# A nanobody at the helical face of an HPt domain

Our target is an HPt domain-containing protein from Arthrobacter: MQVLPLVDLAVLSELESQLNDPLPAKAFAGDYVAGFPERQLRLRDSVGGRDLPAALDAALSLRNASTMVGAARLAGLATDVLAAVGAADLETLRRLLPLVERCGLETVEDLRSGYLADAVIRLPQDRGGVSR

Our starting binder is a nanobody: QVQLQESGGGLVQPGGSLRLSCAASGSIYSISRMGWYRQAPGKQREQVATITRSGFIKYADSVKGRFTISRDNAKNTVYLQMNSLKPEDTAVYYCNALVPYDGGTTTESWGQGTQVTVSS

The predicted pose of the binder on its target:
């Protein structure tokens, strides 16, 4: 009955505890965020091209990575995509893509602006990057 | 497109408490991190507290243990409970939100600010 959280904080907390170090967990989440645009394009292109084997690979990759970083809502949507691929249901796949894209945007922003956030630094000459 | 409205500021004695609220309205696709910043006269604006949709929280060291940020995602509203207020907390408090749009662009939105004054 509960709506899945965008990011289940317990997953990242447990990973940090198991490693006795937050840095590997931060690096993993950072790689997830950095790689997400390519992962999203793979899914969009494979569904648009009606390439079900490629769509299967893209959806498995999305679900597995999302599960590992704690992106529970997106992992749930990826599971729905997998079911549609298994049924060869191209119409459902096209309906699911915008839901995945919106959830992905929200998930990545939550990780980027929260878990991965450096301090917000407002420099007069900084126009579009994070300064260290 | 997204407007932020703060409320709850005012005058309070040292040791007192205030609760700030900030509600987002307008044409909202999504709101990511929300937070509170403050600016005292002659000083640069500084981050006080931030909270993401999933509940990742960060506090400035100067307010840890005294201030609590919380958020109601359904109402797009962020709160700041400020306890044990000190004269050093006197500032204009600004609400801030990161607003992602369809297509991947994220912009910042700022409220107009609410004055908090801690004085005898």
């Amino acid at each position: 009955m509960q709506v899945l959280p965008l990011v289940d904080l317990a997953v990242l907390s447990e990973l940090e505890s198991q490693l006795n170090d937050p840095l590997p967990a931060k690096a993993f989440a950072g790689d997830y965020v950095a790689g997400f645009p390519e992962r999203q394009l793979r899914l969009r292109d494979s569904v648009g091209g009606r390439d079900l084997p490629a769509a299967l690979d893209a959806a498995l990759s999305l679900r597995n990575a999302s599960t590992m970083v704690g992106a529970a809502r997106l992992a749930g949507l990826a599971t729905d995509v997998l079911a549609a691929v298994g049924a060869a249901d191209l119409e459902t796949l096209r309906r699911l893509l915008p839901l995945v894209e919106r959830c992905g945007l929200e998930t990545v922003e939550d990780l980027r602006s929260g878990y991965l956030a450096d301090a917000v630094i407002r420099l007069p000459q900084d126009r579009g990057g994070v300064s260290r | 497109q997204v407007q932020l409205q703060e409320s709850g500021g005012g005058l309070v004695q040292p040791g007192g408490s205030l609760r700030l609220s900030c509600a987002a309205s307008g044409s909202i696709y999504s709101i990511s991190r929300m937070g509170w910043y403050r600016q005292a006269p002659g000083k640069q604006r500084e981050q006080v507290a931030t909270i993401t949709r999933s509940g990742f929280i960060k506090y400035a060291d100067s307010v840890k243990g005294r201030f609590t940020i919380s958020r109601d995602n359904a109402k797009n509203t962020v709160y700041l409970q400020m306890n044990s207020l000190k004269p050093e907390d006197t500032a204009v408090y600004y609400c801030n939100a990161l607003v992602p749009y369809d297509g991947g662009t994220t912009t910042e939105s700022w409220g107009q600010g609410t004055q908090v004054t801690v004085s005898s």

The site is a mostly helical surface running from the target's Arg102 to Asp118, bordered by its Leu6, Val7 and Leu9. It mixes hydrophobic patches with acidic side chains, including Glu106, Glu109 and Asp110. Numbering is sequential along each chain, with no antibody scheme.

Nothing here has been made or tested; structures and outcomes alike are computed. Each round makes a replacement in the template, our best binder so far, and is judged against it.

## CDR1 and CDR2 along the acidic stretch

We begin in CDR1 with p.Ser30Phe. The serine hydrogen-bonds to the target's Glu106 and rests against it. The replacement is predicted to be neutral, so the template stands. In a shifted pose, the ring lies across the target's Leu105, Glu106 and Glu109, perhaps making up in packing what it loses in hydrogen bonding.

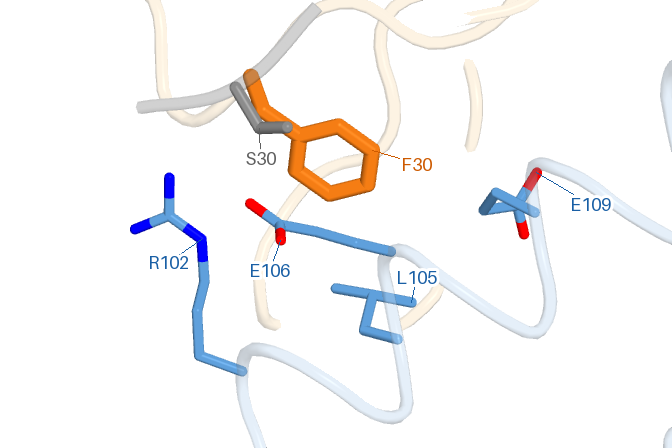
Here is p.Ser30Phe with the target's Arg102, Leu105, Glu106 and Glu109, the old side chain in gray, the new in orange and the target in blue. In every panel, a dashed line is a polar contact in that particular model; the description keeps to bonds found in a majority of the models.

Next comes p.Arg53Asn in CDR2. The arginine touches the target's Leu6, while its backbone hydrogen-bonds to Asp110. This variant is a better predicted binder and becomes the template. Asparagine keeps both interactions, and the binder's Arg33 actually loses a hydrogen bond, so the contacts leave the gain unexplained.

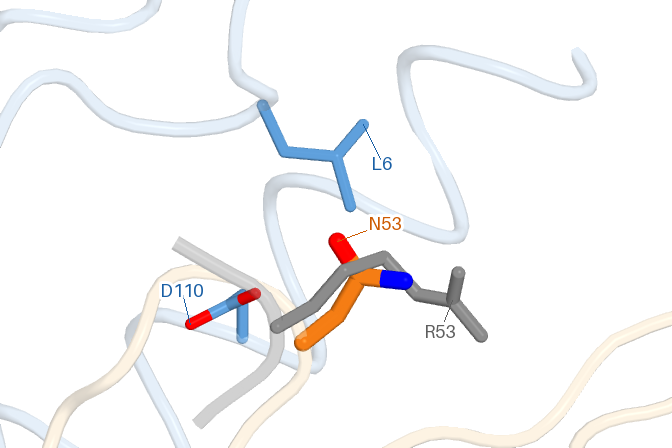
We see p.Arg53Asn beside the target's Leu6 and Asp110.

Back in CDR1, p.Ser30Asn puts an amide where the hydroxyl meets the target's Glu106. It is predicted to bind far worse, and we discard it. The pose moves, yet asparagine preserves both the hydrogen bond and the packing, leaving no obvious cause.

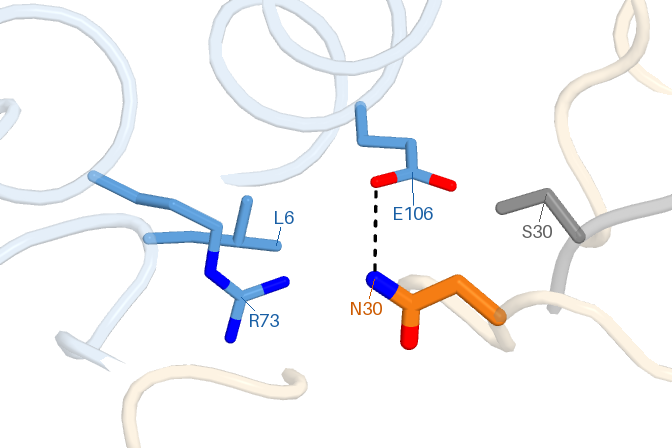
The target's Leu6, Arg73 and Glu106 accompany p.Ser30Asn.

With p.Tyr29Phe we remove the hydroxyl from a residue that leans on the target's Arg102 and Leu105 and bonds to Arg102 through its backbone. The predicted effect is negligible, and tyrosine stays. All those contacts survive a shift in pose, suggesting that the hydroxyl contributes little.

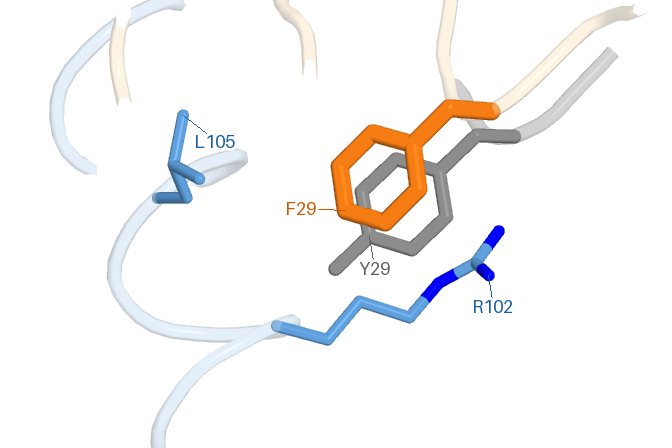
This is p.Tyr29Phe against the target's Arg102 and Leu105.

Now consider p.Ser32Thr, which adds a methyl group to the serine that hydrogen-bonds to the target's Ser113. The result is inferior by the score. Threonine presses on the target's Glu109 instead, and the binder's Tyr29 loses its bond to Arg102, although Asp102 in CDR3 gains a salt bridge to that arginine. Space here seems tight.

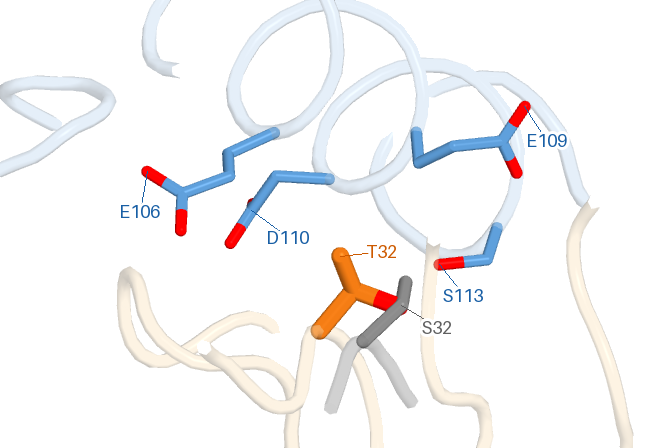
Around p.Ser32Thr are the target's Glu106, Glu109, Asp110 and Ser113.

In CDR2, p.Thr52Pro replaces a hydrogen-bond partner of the target's Asp110. This is predicted to destabilize the complex. The nanobody adopts a different pose, with proline merely grazing the target's Met1 and Asp80. Proline cannot donate a hydrogen bond and restricts the backbone, either of which could unsettle the loop.

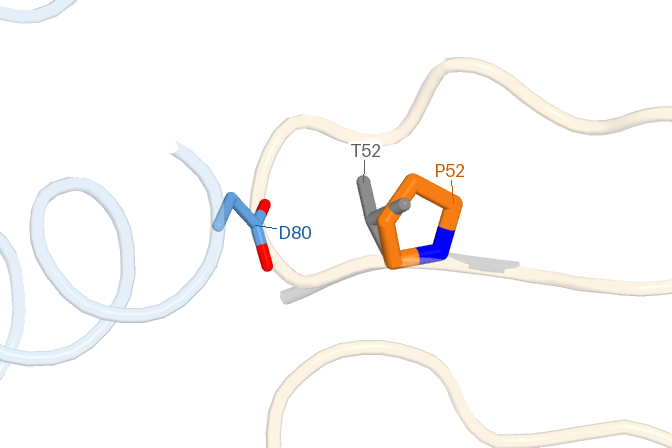
For p.Thr52Pro, the old binder is laid onto the new pose, with the target's Asp80 drawn.

## The patch around Leu9 and the CDR1 edge

Our template still differs from the start only by Asn53. We turn to p.Phe56Val in CDR2, where the ring packs against the target's Val7, Leu9, Leu12, Leu111, Gly114, Tyr115 and Ile121. The variant is a much poorer predicted binder. Valine reaches only Leu9 and Gly114, and is probably too small to cover this largely hydrophobic patch. The binder's Lys58 gains a salt bridge to the target's Asp118, but its Thr52 lets go of Asp110.

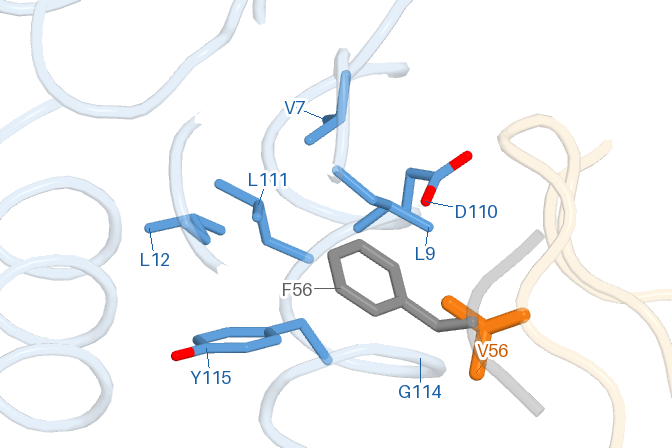
We view p.Phe56Val with target residues including Val7, Leu9, Leu12, Gly114 and Tyr115.

Then p.Ser30Ile gives the partner of the target's Glu106 a branched, nonpolar side chain. Predicted binding is essentially unchanged, and we keep serine. Isoleucine settles against the target's Arg102, Leu105 and Glu106. As with phenylalanine, packing can apparently stand in for the hydrogen bond.

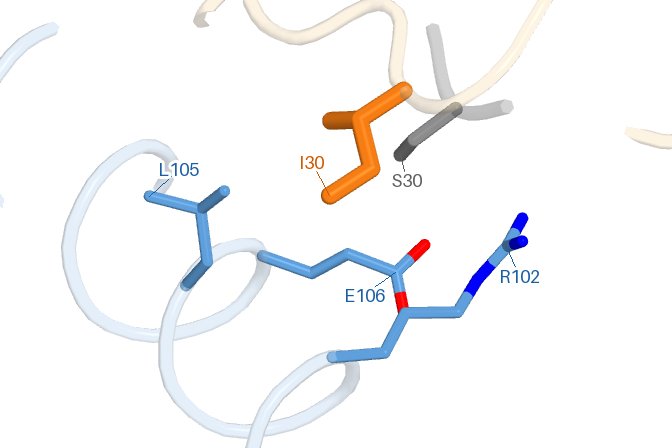
The target's Arg102, Leu105 and Glu106 frame p.Ser30Ile.

With p.Phe56Arg, a flexible, charged side chain replaces the ring on the target's Leu9 patch. The replacement is predicted to be deleterious. Arginine retains contact with the target's Leu9, Gly114 and Tyr115 and forms a salt bridge to Asp118, but it also approaches the positive Lys26. Repulsion and reduced packing plausibly outweigh the new pairing.

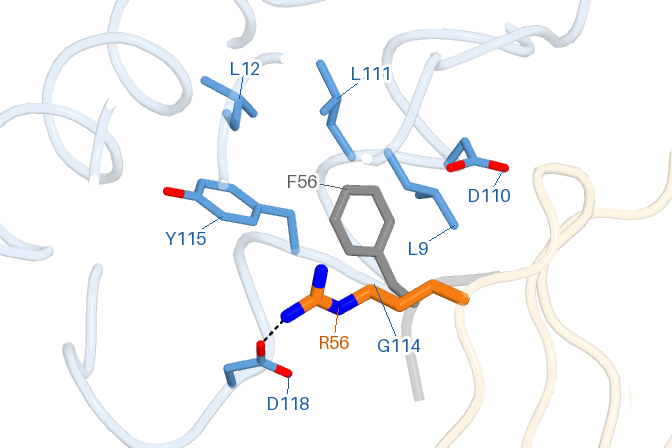
Here p.Phe56Arg appears with target residues including Leu9, Gly114, Tyr115 and Asp118.

Returning to CDR1, p.Ser32Leu sets a larger hydrocarbon in place of the hydroxyl bonded to the target's Ser113. It is predicted to destabilize the complex severely. Leucine spreads over the target's Leu105, Glu106 and Glu109, and the binder's Arg33 pairs with Glu109. However, the binder's Tyr29 and Ser54 lose hydrogen bonds to the target's Arg102 and Val7. Together with threonine, this suggests that bulk here pushes neighboring contacts out of register.

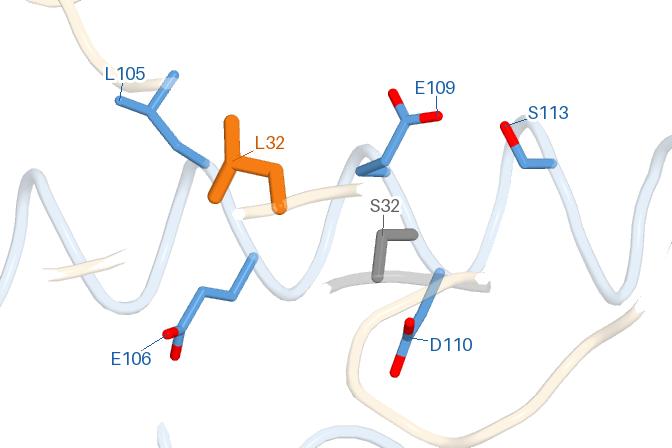
This view places p.Ser32Leu among the target's Leu105, Glu106, Glu109, Asp110 and Ser113.

Next, p.Phe56Trp enlarges the aromatic group lying on the target's Leu9, Gly114 and Tyr115. The outcome is far inferior by the score. Tryptophan keeps those partners and reaches the target's Val120 and Arg122, while the binder's Ile57 makes a backbone bond to Ile121. Meanwhile, CDR1 loses contacts with the target's Arg102, Glu106 and Ser113. The larger ring may gain one edge of the site at the other's expense.

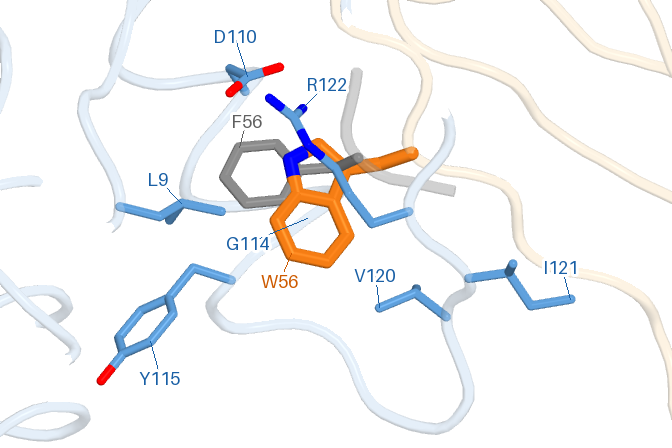
Target residues around p.Phe56Trp include Leu9, Tyr115, Val120, Ile121 and Arg122.

## CDR3 and the aromatic position in CDR2

In CDR3, p.Leu98Val shortens a residue that only brushes the target's Ser113. The variant is predicted to bind worse. Valine just skims the target's Glu109, the pose shifts, and the binder's Tyr29 loses its bond to Arg102. Leucine may support the loops indirectly, since its own contact explains little.

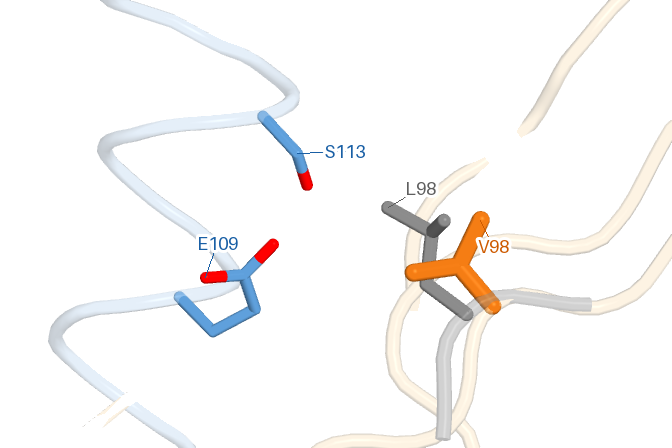
We see p.Leu98Val near the target's Glu109 and Ser113.

Also in CDR3, p.Thr106Ser removes a methyl group from a residue in faint contact with the target's Glu109. This yields a poorer predicted binder. Serine's contact is just as faint, and beyond a shift in pose the interface offers no explanation.

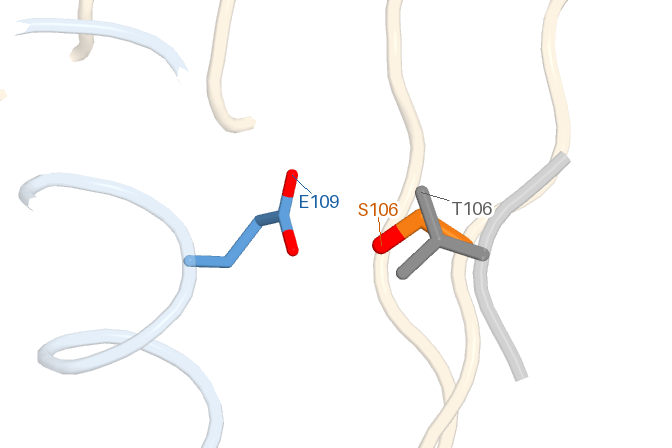
For p.Thr106Ser, the old binder is overlaid on the new pose beside the target's Glu109.

Now p.Phe56Tyr adds a hydroxyl to the CDR2 ring covering the target's Leu9 patch. It is predicted to be beneficial, and joins Asn53 in the template. Tyrosine packs on fewer target residues: Leu9, Gly114 and Tyr115. In the adjusted pose, the binder's Arg33 regains its bond to the target's Ser113 backbone, and Lys58 pairs with Asp118. Valine also allowed that salt bridge, so the advantage probably lies in combining polar contacts with a ring of suitable size.

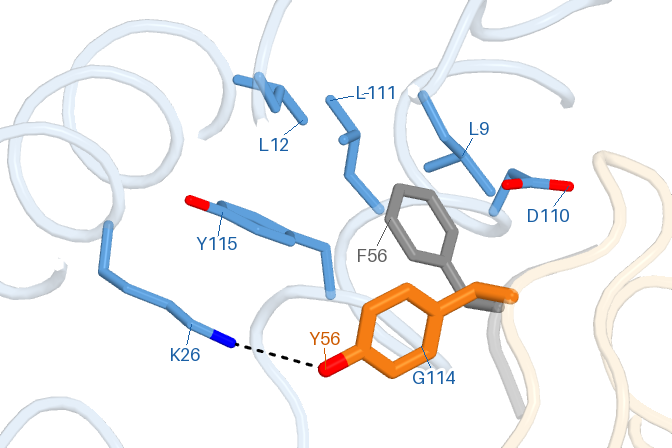
Here is p.Phe56Tyr with target residues including Leu9, Lys26, Gly114 and Tyr115.

From this template we try p.Pro100Leu, at a CDR3 proline resting on the target's Glu109. It is predicted to stabilize the complex, and we carry it forward. Leucine packs against the target's Leu105 and Glu106, likely providing better hydrophobic cover. The binder's Leu98 now meets Glu109 and its Tyr56 hydrogen-bonds to Asp118, although Tyr29 leaves Leu105 and Thr106 loses a hydrogen bond to Glu109.

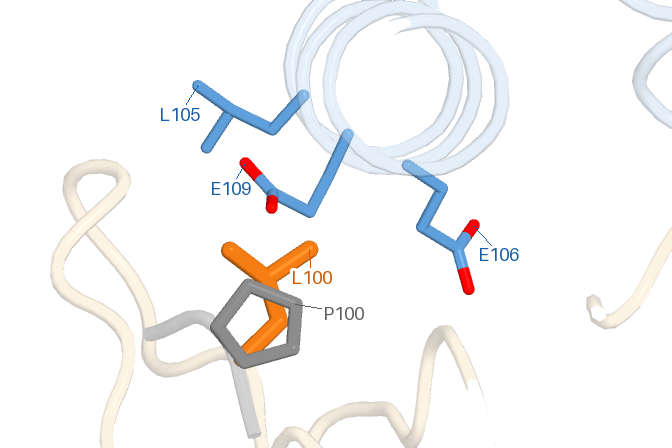
The target's Leu105, Glu106 and Glu109 lie beside p.Pro100Leu.

With p.Leu100Lys, we put a positive charge where leucine touches the target's Leu105 and Glu106. The variant is predicted to bind worse, so leucine remains. Despite the nearby glutamates, lysine finds no stable partner, and the binder's Ser30 and Ser32 lose their hydrogen bonds. This position appears to need packing more than complementary charge.

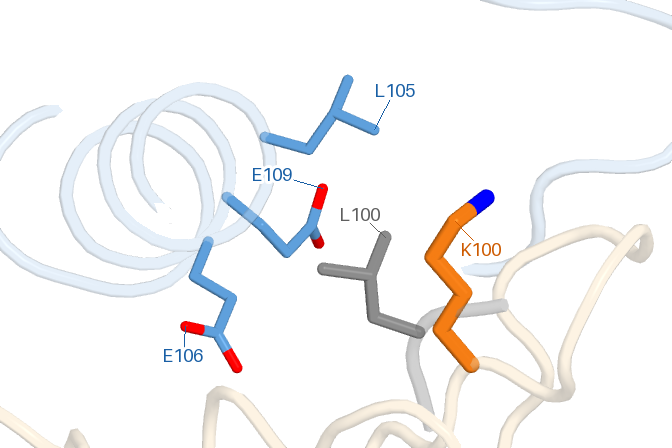
This is p.Leu100Lys with the target's Leu105, Glu106 and Glu109.

## CDR2 between Val7 and Asp110

We come to p.Ser54Tyr. This serine touches the target's Val7, hydrogen-bonds to its backbone, and engages Asp110 through both side chain and backbone. The replacement is predicted to be strongly deleterious. The nanobody docks differently, with tyrosine against the target's Leu9, Glu16 and Tyr115 and hydrogen-bonded to Glu16. The ring probably cannot fit serine's niche.

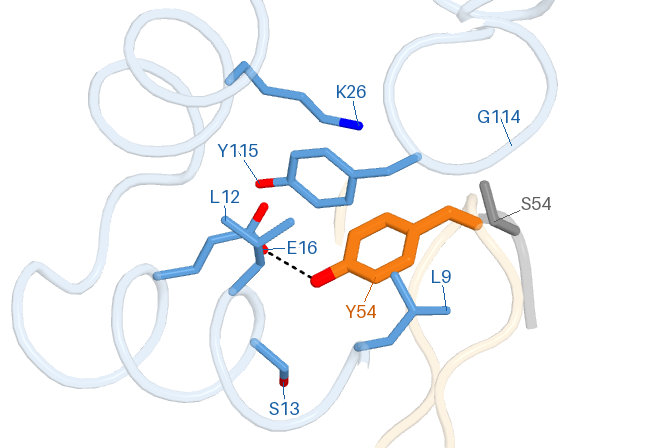
For p.Ser54Tyr, the old binder is laid onto the new pose, with target residues including Leu9, Glu16 and Tyr115.

At the same link between the target's Val7 and Asp110, p.Ser54Lys introduces a long, positive side chain. It is a far poorer predicted binder. No reliable pose emerges, so we cannot assign new contacts. As with tyrosine, the likely difficulty is replacing a compact hydrogen-bonding group with something large.

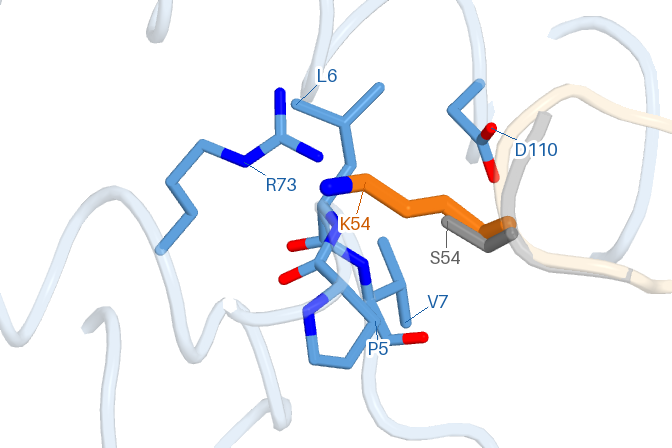
The p.Ser54Lys variant is laid onto the template's pose, near target residues including Leu6, Val7 and Asp110.

## What this surface asks of a binder

Our best design carries p.Arg53Asn/p.Phe56Tyr/p.Pro100Leu: QVQLQESGGGLVQPGGSLRLSCAASGSIYSISRMGWYRQAPGKQREQVATITNSGYIKYADSVKGRFTISRDNAKNTVYLQMNSLKPEDTAVYYCNALVLYDGGTTTESWGQGTQVTVSS

It is predicted to bind far better than the starting nanobody, with a confidently modelled interface.

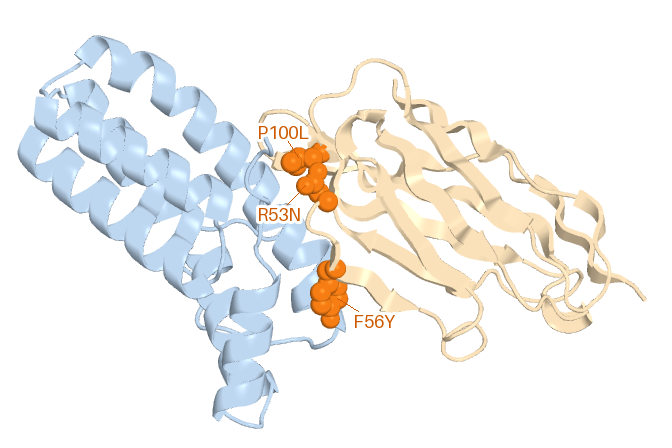
The whole complex shows the target in pale blue, the binder in pale orange and the replaced side chains as orange spheres.

The predictions favor small hydroxyl groups at the core: the binder's Ser54 linking the target's Val7 and Asp110, and Ser32 meeting Glu109 and Ser113. They favor tyrosine at binder position 56, covering the target's Leu9, Gly114 and Tyr115 and joining the binder's Lys58 at Asp118. At position 100 they favor leucine against the target's Leu105 and Glu106, and at 53, asparagine over arginine.

The CDR1 edge is more permissive, accepting either tyrosine or phenylalanine at 29, and serine, phenylalanine or isoleucine at 30, though not asparagine. The models argue against enlarging 32 or 54, trimming 98 or 106, placing proline at 52, or putting valine or tryptophan at 56. Acidic as this surface is, positive charges at 54, 56 and 100 are all predicted to weaken binding, so fit appears to matter more than charge alone.